Single replacements in a minibinder against a DUF3489 domain-containing protein

The target is a DUF3489 domain-containing protein from Alphaproteobacteria.

Target sequence: MTTSEKKKASSKAAQKSPIKAGTKPNFKSKGPTRLDQLQELITREGGASISEMVEATGWQQHSVRGALAGALKKRGLAITSEKIEGVRRYQATAPAQ

Starting binder sequence: SPEEEREFLREVFGNPDALEAYVNFQRRELERIIREEPELAESTERELRNLIRDLRRHLREERSEYKRRKIREHLRELREYYRRIRRFIRENQ

Predicted complex (target, then binder):
Amino acid sequence: MTTSEKKKASSKAAQKSPIKAGTKPNFKSKGPTRLDQLQELITREGGASISEMVEATGWQQHSVRGALAGALKKRGLAITSEKIEGVRRYQATAPAQ
Amino acid sequence: SPEEEREFLREVFGNPDALEAYVNFQRRELERIIREEPELAESTERELRNLIRDLRRHLREERSEYKRRKIREHLRELREYYRRIRRFIRENQ
Repeated sequence: MTTSEKKKASSKAAQKSPIKAGTKPNFKSKGPTRLDQLQELITREGGASISEMVEATGWQQHSVRGALAGALKKRGLAITSEKIEGVRRYQATAPAQ
Repeated sequence: SPEEEREFLREVFGNPDALEAYVNFQRRELERIIREEPELAESTERELRNLIRDLRRHLREERSEYKRRKIREHLRELREYYRRIRRFIRENQ
């Protein structure tokens, strides 16, 4: 009888499922990544300013801009910006279905 | 976390298409700031300096001659942007 404990098959299947190459780097980290945090900030009502994104992630401003320029767009987000009350705010919609 | 940021930057800087998109985004932002948001010029100068520093650090570790050439081309572009914003700041003091 094969071992019914199947734990190995589950871990291998999980490892296979998230394709590492695709449009996003699979960080394999334990919790939400800083990219996940940025996505949440810009998909909420009202979006976020660069300052807010820097404060939330602890990243340098140029790194936050780098995420807006490519990594978040690769997730399918349509990112726009608008100046509201003198502050530029970035906003995105969730990936199109 | 500083380690997550460094890994993110390594992935962007090590992918020529991603780096090009990033540098193009920086150019568009610079042009908009000079035109519409001059109050951000000093912070933009500092951030360009930091970006150039971080990209130069990555170049020291990059082994692919193709990628090294692309990074050097973008460093030249970024230094031009840095000189533009510095000139803008000086002329508007």

All structures here are predicted, and every binding outcome is computed from them rather than measured.

Step 1. E39K is expected to weaken binding relative to the starting design. In helix 3 of the binder, E39 forms a salt bridge with target K83, whereas the lysine finds no lasting partner. The replacement both removes an ion pair and brings a positive charge near K83, where it is probably repelled. E39 stays.

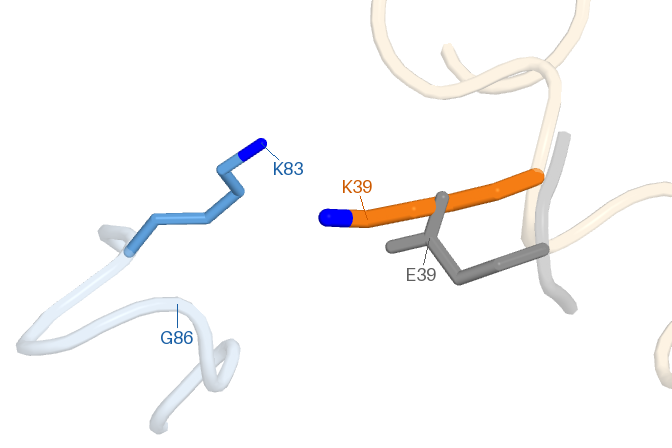
E39K beside target K83 and G86, with the old side chain in gray, the new one in orange and target residues in blue. Here and below, any dashes link polar atoms that lie close in one sampled model; the text counts only contacts that most of the models share.

Step 2. Variant F8I behaves as a compromised binder in the prediction. F8, in helix 1, rests against target L35, W59, G66, A67 and A71. Isoleucine no longer reaches G66 or A71, which suggests that it is too small to cover this largely nonpolar patch. Nearby, binder E4 trades its salt bridge with target R34 for other contacts, and binder E5 loosens its hold on target Q60. F8 is retained.

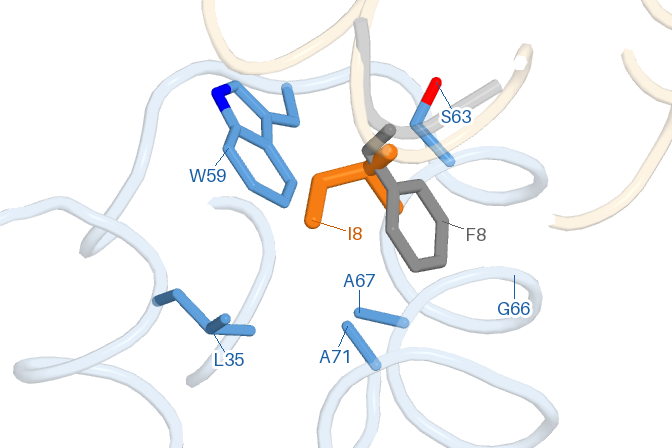
F8I with target L35, W59, S63, G66, A67 and A71, the old binder laid onto the new pose.

Step 3. With E5A, predicted binding goes down sharply. E5, in helix 1, lies against target W59, Q60 and S63, and hydrogen-bonds to S63 and to both the side chain and backbone of Q60. Alanine has no group to make these bonds, a likely reason for the drop. The variant cannot be placed reliably on the target, so its contacts are unknown. E5 stays.

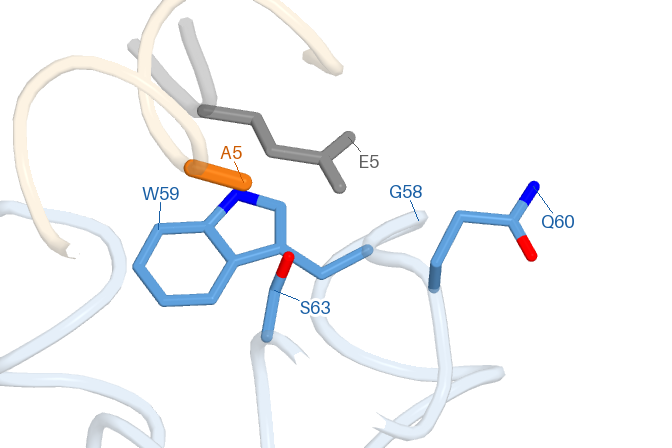
E5A with target G58, W59, Q60 and S63.

Step 4. The T44F variant is predicted to be a stronger binder than the starting design. T44, in helix 3, has no persistent contact with the target, but phenylalanine reaches target R65, and binder S43 gains a hydrogen bond to target Q61. An aromatic ring is a good partner for the long chain and flat, charged head of arginine, which may account for the gain. T44F is carried forward.

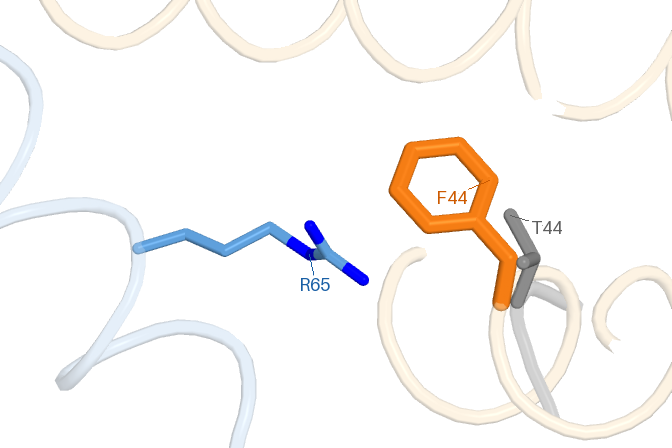
T44F with target R65.

Step 5. L40A is expected to leave binding about as it is in the best design so far. Neither leucine nor alanine at this helix 3 position engages the target steadily, so the larger side chain appears dispensable. Elsewhere, binder E47 gains a hydrogen bond to target Q61, while binder E37 loses contact with target K83. The replacement is not adopted.

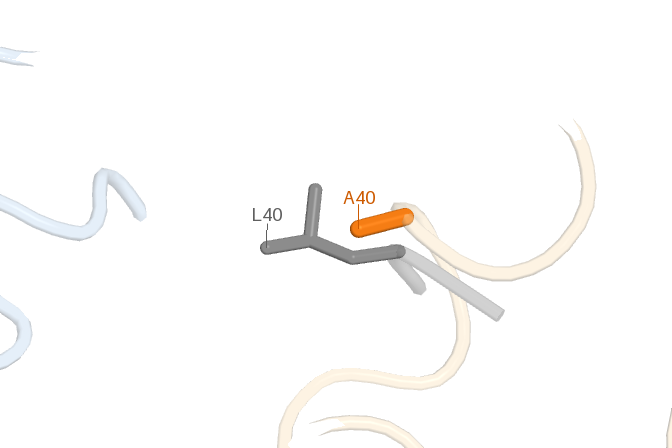
L40A, with no target residue close enough to be drawn.

Step 6. Variant E39D is modelled as roughly equivalent to the best design so far. The shorter aspartate loses the salt bridge with target K83 and forms no stable contact in its place. That bridge therefore seems to contribute little here, and the penalty in step 1 more likely reflects the added positive charge. E39 is kept.

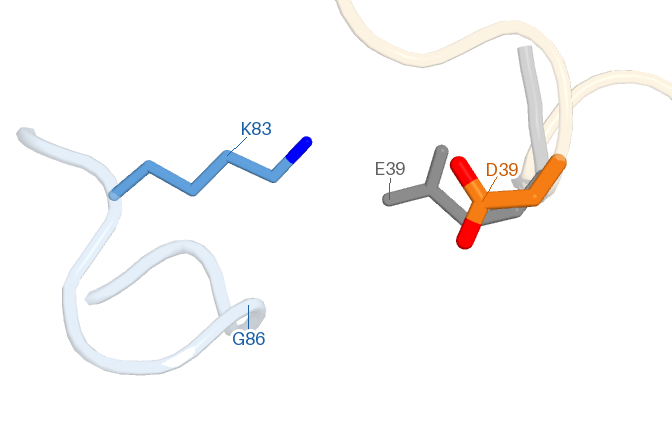
E39D with target K83 and G86.

Step 7. With F44W, computed binding falls steeply. Tryptophan still lies against target R65, as phenylalanine does, but binder E47 loses its salt bridge with R65 and its packing against target H62 and R65. E47 instead hydrogen-bonds to the target backbone at Q61 and H62. The larger ring plausibly crowds this neighbor out of a better arrangement. F44 remains.

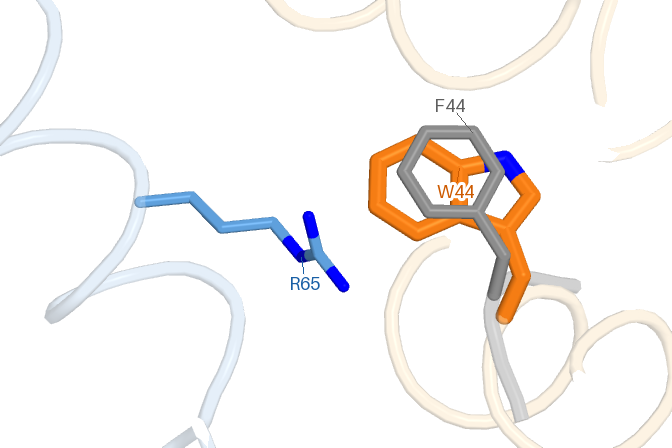
F44W with target R65.

Step 8. The R32F variant is predicted to be a weaker binder than the best design so far. R32, in helix 2, sits close to the like charge of target R88. Phenylalanine removes that pairing and rests against R88, which looks favorable. Binder E39 loses its bridge to target K83, but that loss is tolerated in step 6, so the contacts do not readily explain the result. The replacement is dropped.

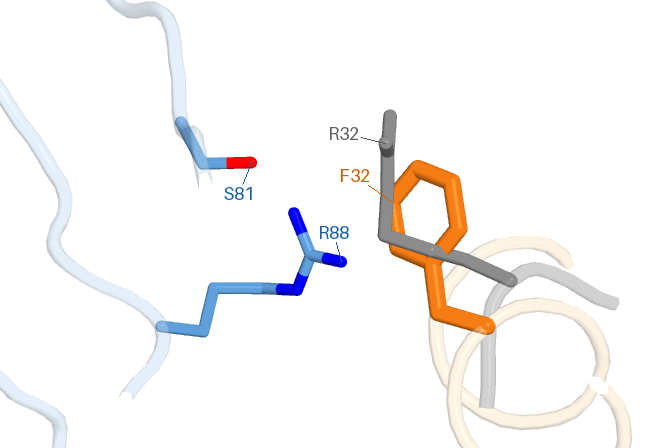
R32F with target S81 and R88.

Step 9. E29F is expected to weaken binding greatly. E29, in helix 2, lies against target R65 and Y90, with a salt bridge to the first and a hydrogen bond to the second. Phenylalanine keeps only the packing with R65. The links from binder E36 to target R88 and from binder S43 to target Q61 also disappear, and a new hydrogen bond from binder Q26 to R65 evidently cannot compensate. The site seems to need the carboxylate, and E29 stays.

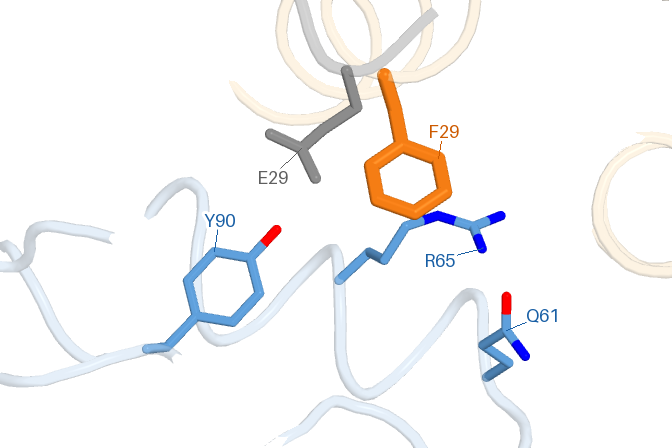
E29F with target Q61, R65 and Y90.

Step 10. Variant S1N behaves in the prediction much like the best design so far. At the binder's N-terminus, serine and asparagine alike only graze target R34, T57 and W59. Exchanging small polar residues at the rim of the interface presumably offers little to gain or lose. S1 is retained.

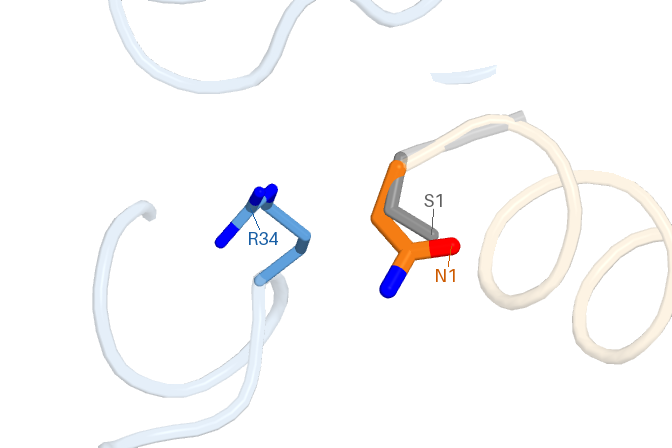
S1N with target R34, the old binder laid onto the new pose.

Step 11. With R32K, predicted binding goes up. Lysine remains near the like charge of target R88 but adds a hydrogen bond to target S81, and binder E47 gains one to the backbone of target H62. The slimmer side chain may fit better against the target's strands while offering a donor that the phenylalanine of step 8 lacks. Since the E47 bond also appears in that weaker variant, the S81 bond is the likelier cause. The best design so far becomes R32K+T44F.

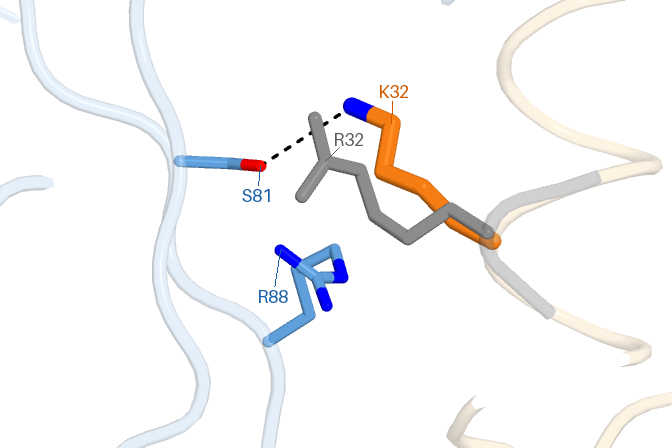
R32K with target S81 and R88.

Step 12. The A21L variant is essentially no different from the best design so far in computed binding. A21, in helix 2, only brushes target A69, and leucine does no more despite its size. The added nonpolar surface apparently goes unused, and A21 is kept.

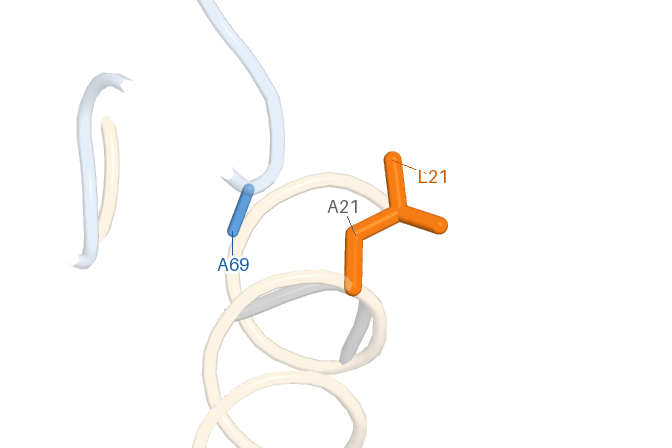
A21L with target A69.

Step 13. F25M is expected to weaken binding severely. F25, in helix 2, sits against target R65, L68 and A69, and methionine loses L68. Farther along the helix, binder E29 parts from target Y90, and binder K32 loses its hydrogen bond to target S81. The rigid ring may both fill this site and position the helix for those polar contacts. F25 stays.

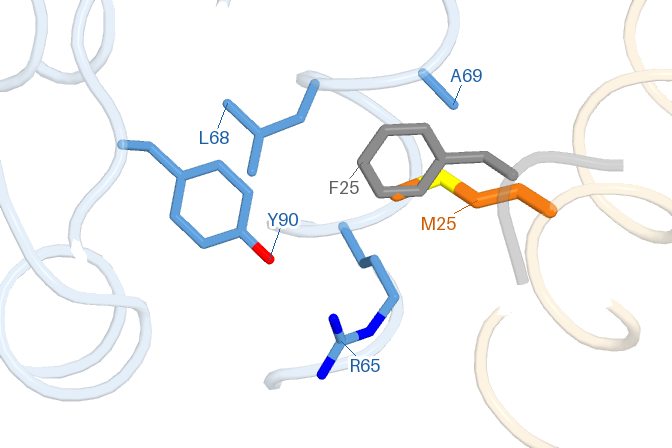
F25M with target R65, L68, A69 and Y90.

Step 14. Variant F44M is modelled as a binder on a par with the best design so far. Methionine makes only glancing contact with target R65, so the ring's packing there cannot be the whole explanation for step 4. Taken with threonine and tryptophan, this suggests that position 44 favors a fairly large nonpolar side chain, aromatic or not, up to a size limit. F44 is retained.

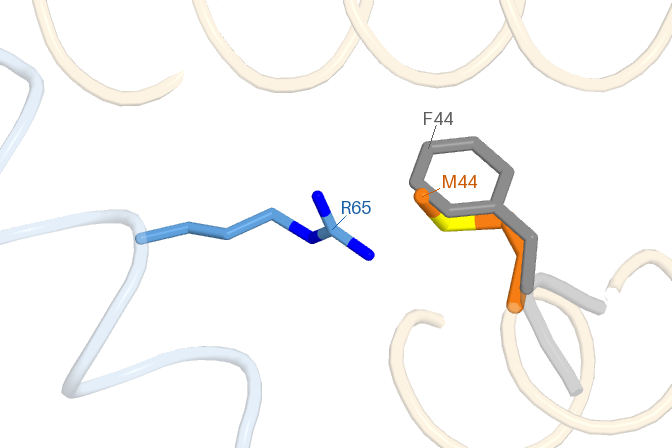
F44M with target R65.

Step 15. With E29D, predicted binding drops a long way. Aspartate keeps the salt bridge with target R65 and the hydrogen bond to target Y90, but no longer nestles against either residue. Binder E47 also loses its bridge to R65 and its packing with target H62 and R65, as in step 7. Charge alone thus seems insufficient, and glutamate's extra length may let both binder acids engage R65 together. E29 stays.

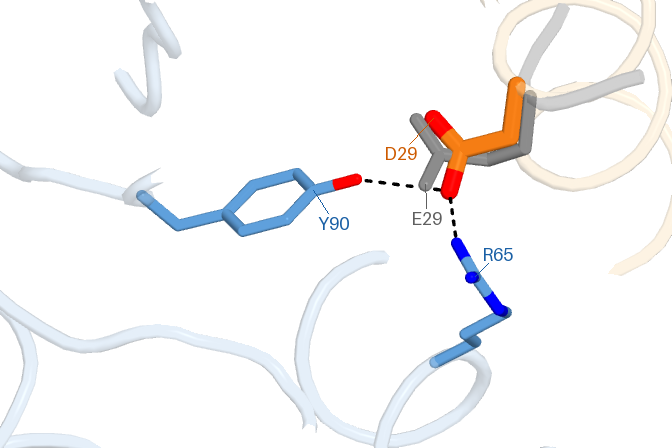
E29D with target R65 and Y90.

Step 16. The Y22F variant is predicted to bind more strongly than the best design so far. Y22, in helix 2, touches target H62 and G66 and hydrogen-bonds to the side chain and backbone of H62. Phenylalanine gives up those bonds but extends its contacts to target R65 and A69. Helix 1 also gains contacts with target W59, Q60 and A71, while binder E47 and D54 each lose some contact with H62. Removing the hydroxyl may let the ring settle closer to the target helix. Y22F is carried forward.

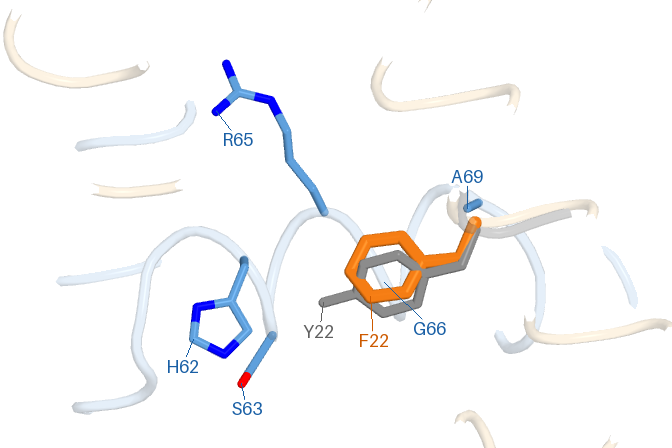
Y22F with target H62, S63, R65, G66 and A69.

Step 17. E36G is expected to weaken binding substantially. E36, at the end of helix 2, forms a salt bridge with target R88 and a hydrogen bond from its own backbone to target K83. Glycine keeps only the backbone bond. Binder F8, E29 and E47 also lose interactions with target L35, R65 and Q61, respectively. Both the missing charge and glycine's tendency to loosen helices could contribute. E36 is kept.

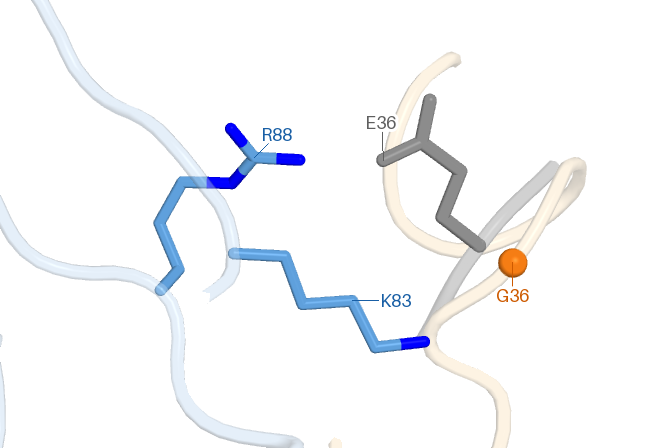
E36G with target K83 and R88.

The best design overall is Y22F+R32K+T44F. It is predicted to bind far better than the starting design, and its interface is modelled with confidence.

Final binder sequence: SPEEEREFLREVFGNPDALEAFVNFQRRELEKIIREEPELAESFERELRNLIRDLRRHLREERSEYKRRKIREHLRELREYYRRIRRFIRENQ

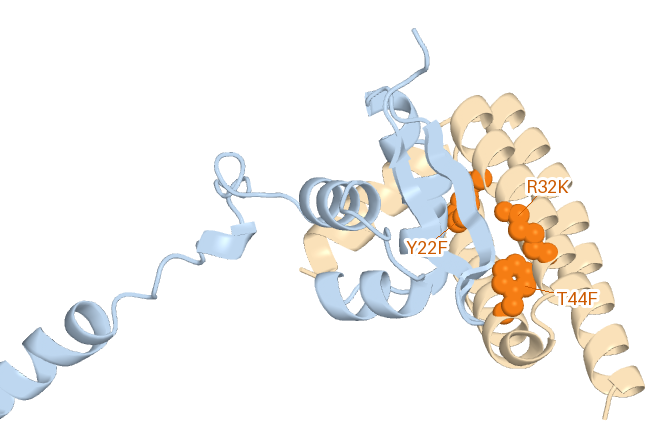
The whole final complex, with the target in pale blue, the binder in pale orange and the side chains that differ from the start as orange spheres.

For this target, the predictions favor a nonpolar center made of binder F8, F22 and F25, which together cover target L35, W59 and the helical surface from H62 to A71. Phenylalanine does better at these positions than isoleucine, tyrosine and methionine, respectively. Beside target R65, binder position 44 is best served by phenylalanine or methionine.

Around that center, they favor glutamates: binder E5 for hydrogen bonds to target Q60 and S63, binder E29 for target R65 and Y90, and binder E36 for target R88. Lysine suits binder position 32, within reach of target S81, and the bridge from binder E47 to target R65 appears worth preserving, although the evidence is indirect. Binder positions 1, 21 and 40 are indifferent to the replacements tried. The predictions argue against shortening or removing the key glutamates, and against tryptophan at binder position 44, phenylalanine at 32 or a positive charge at 39.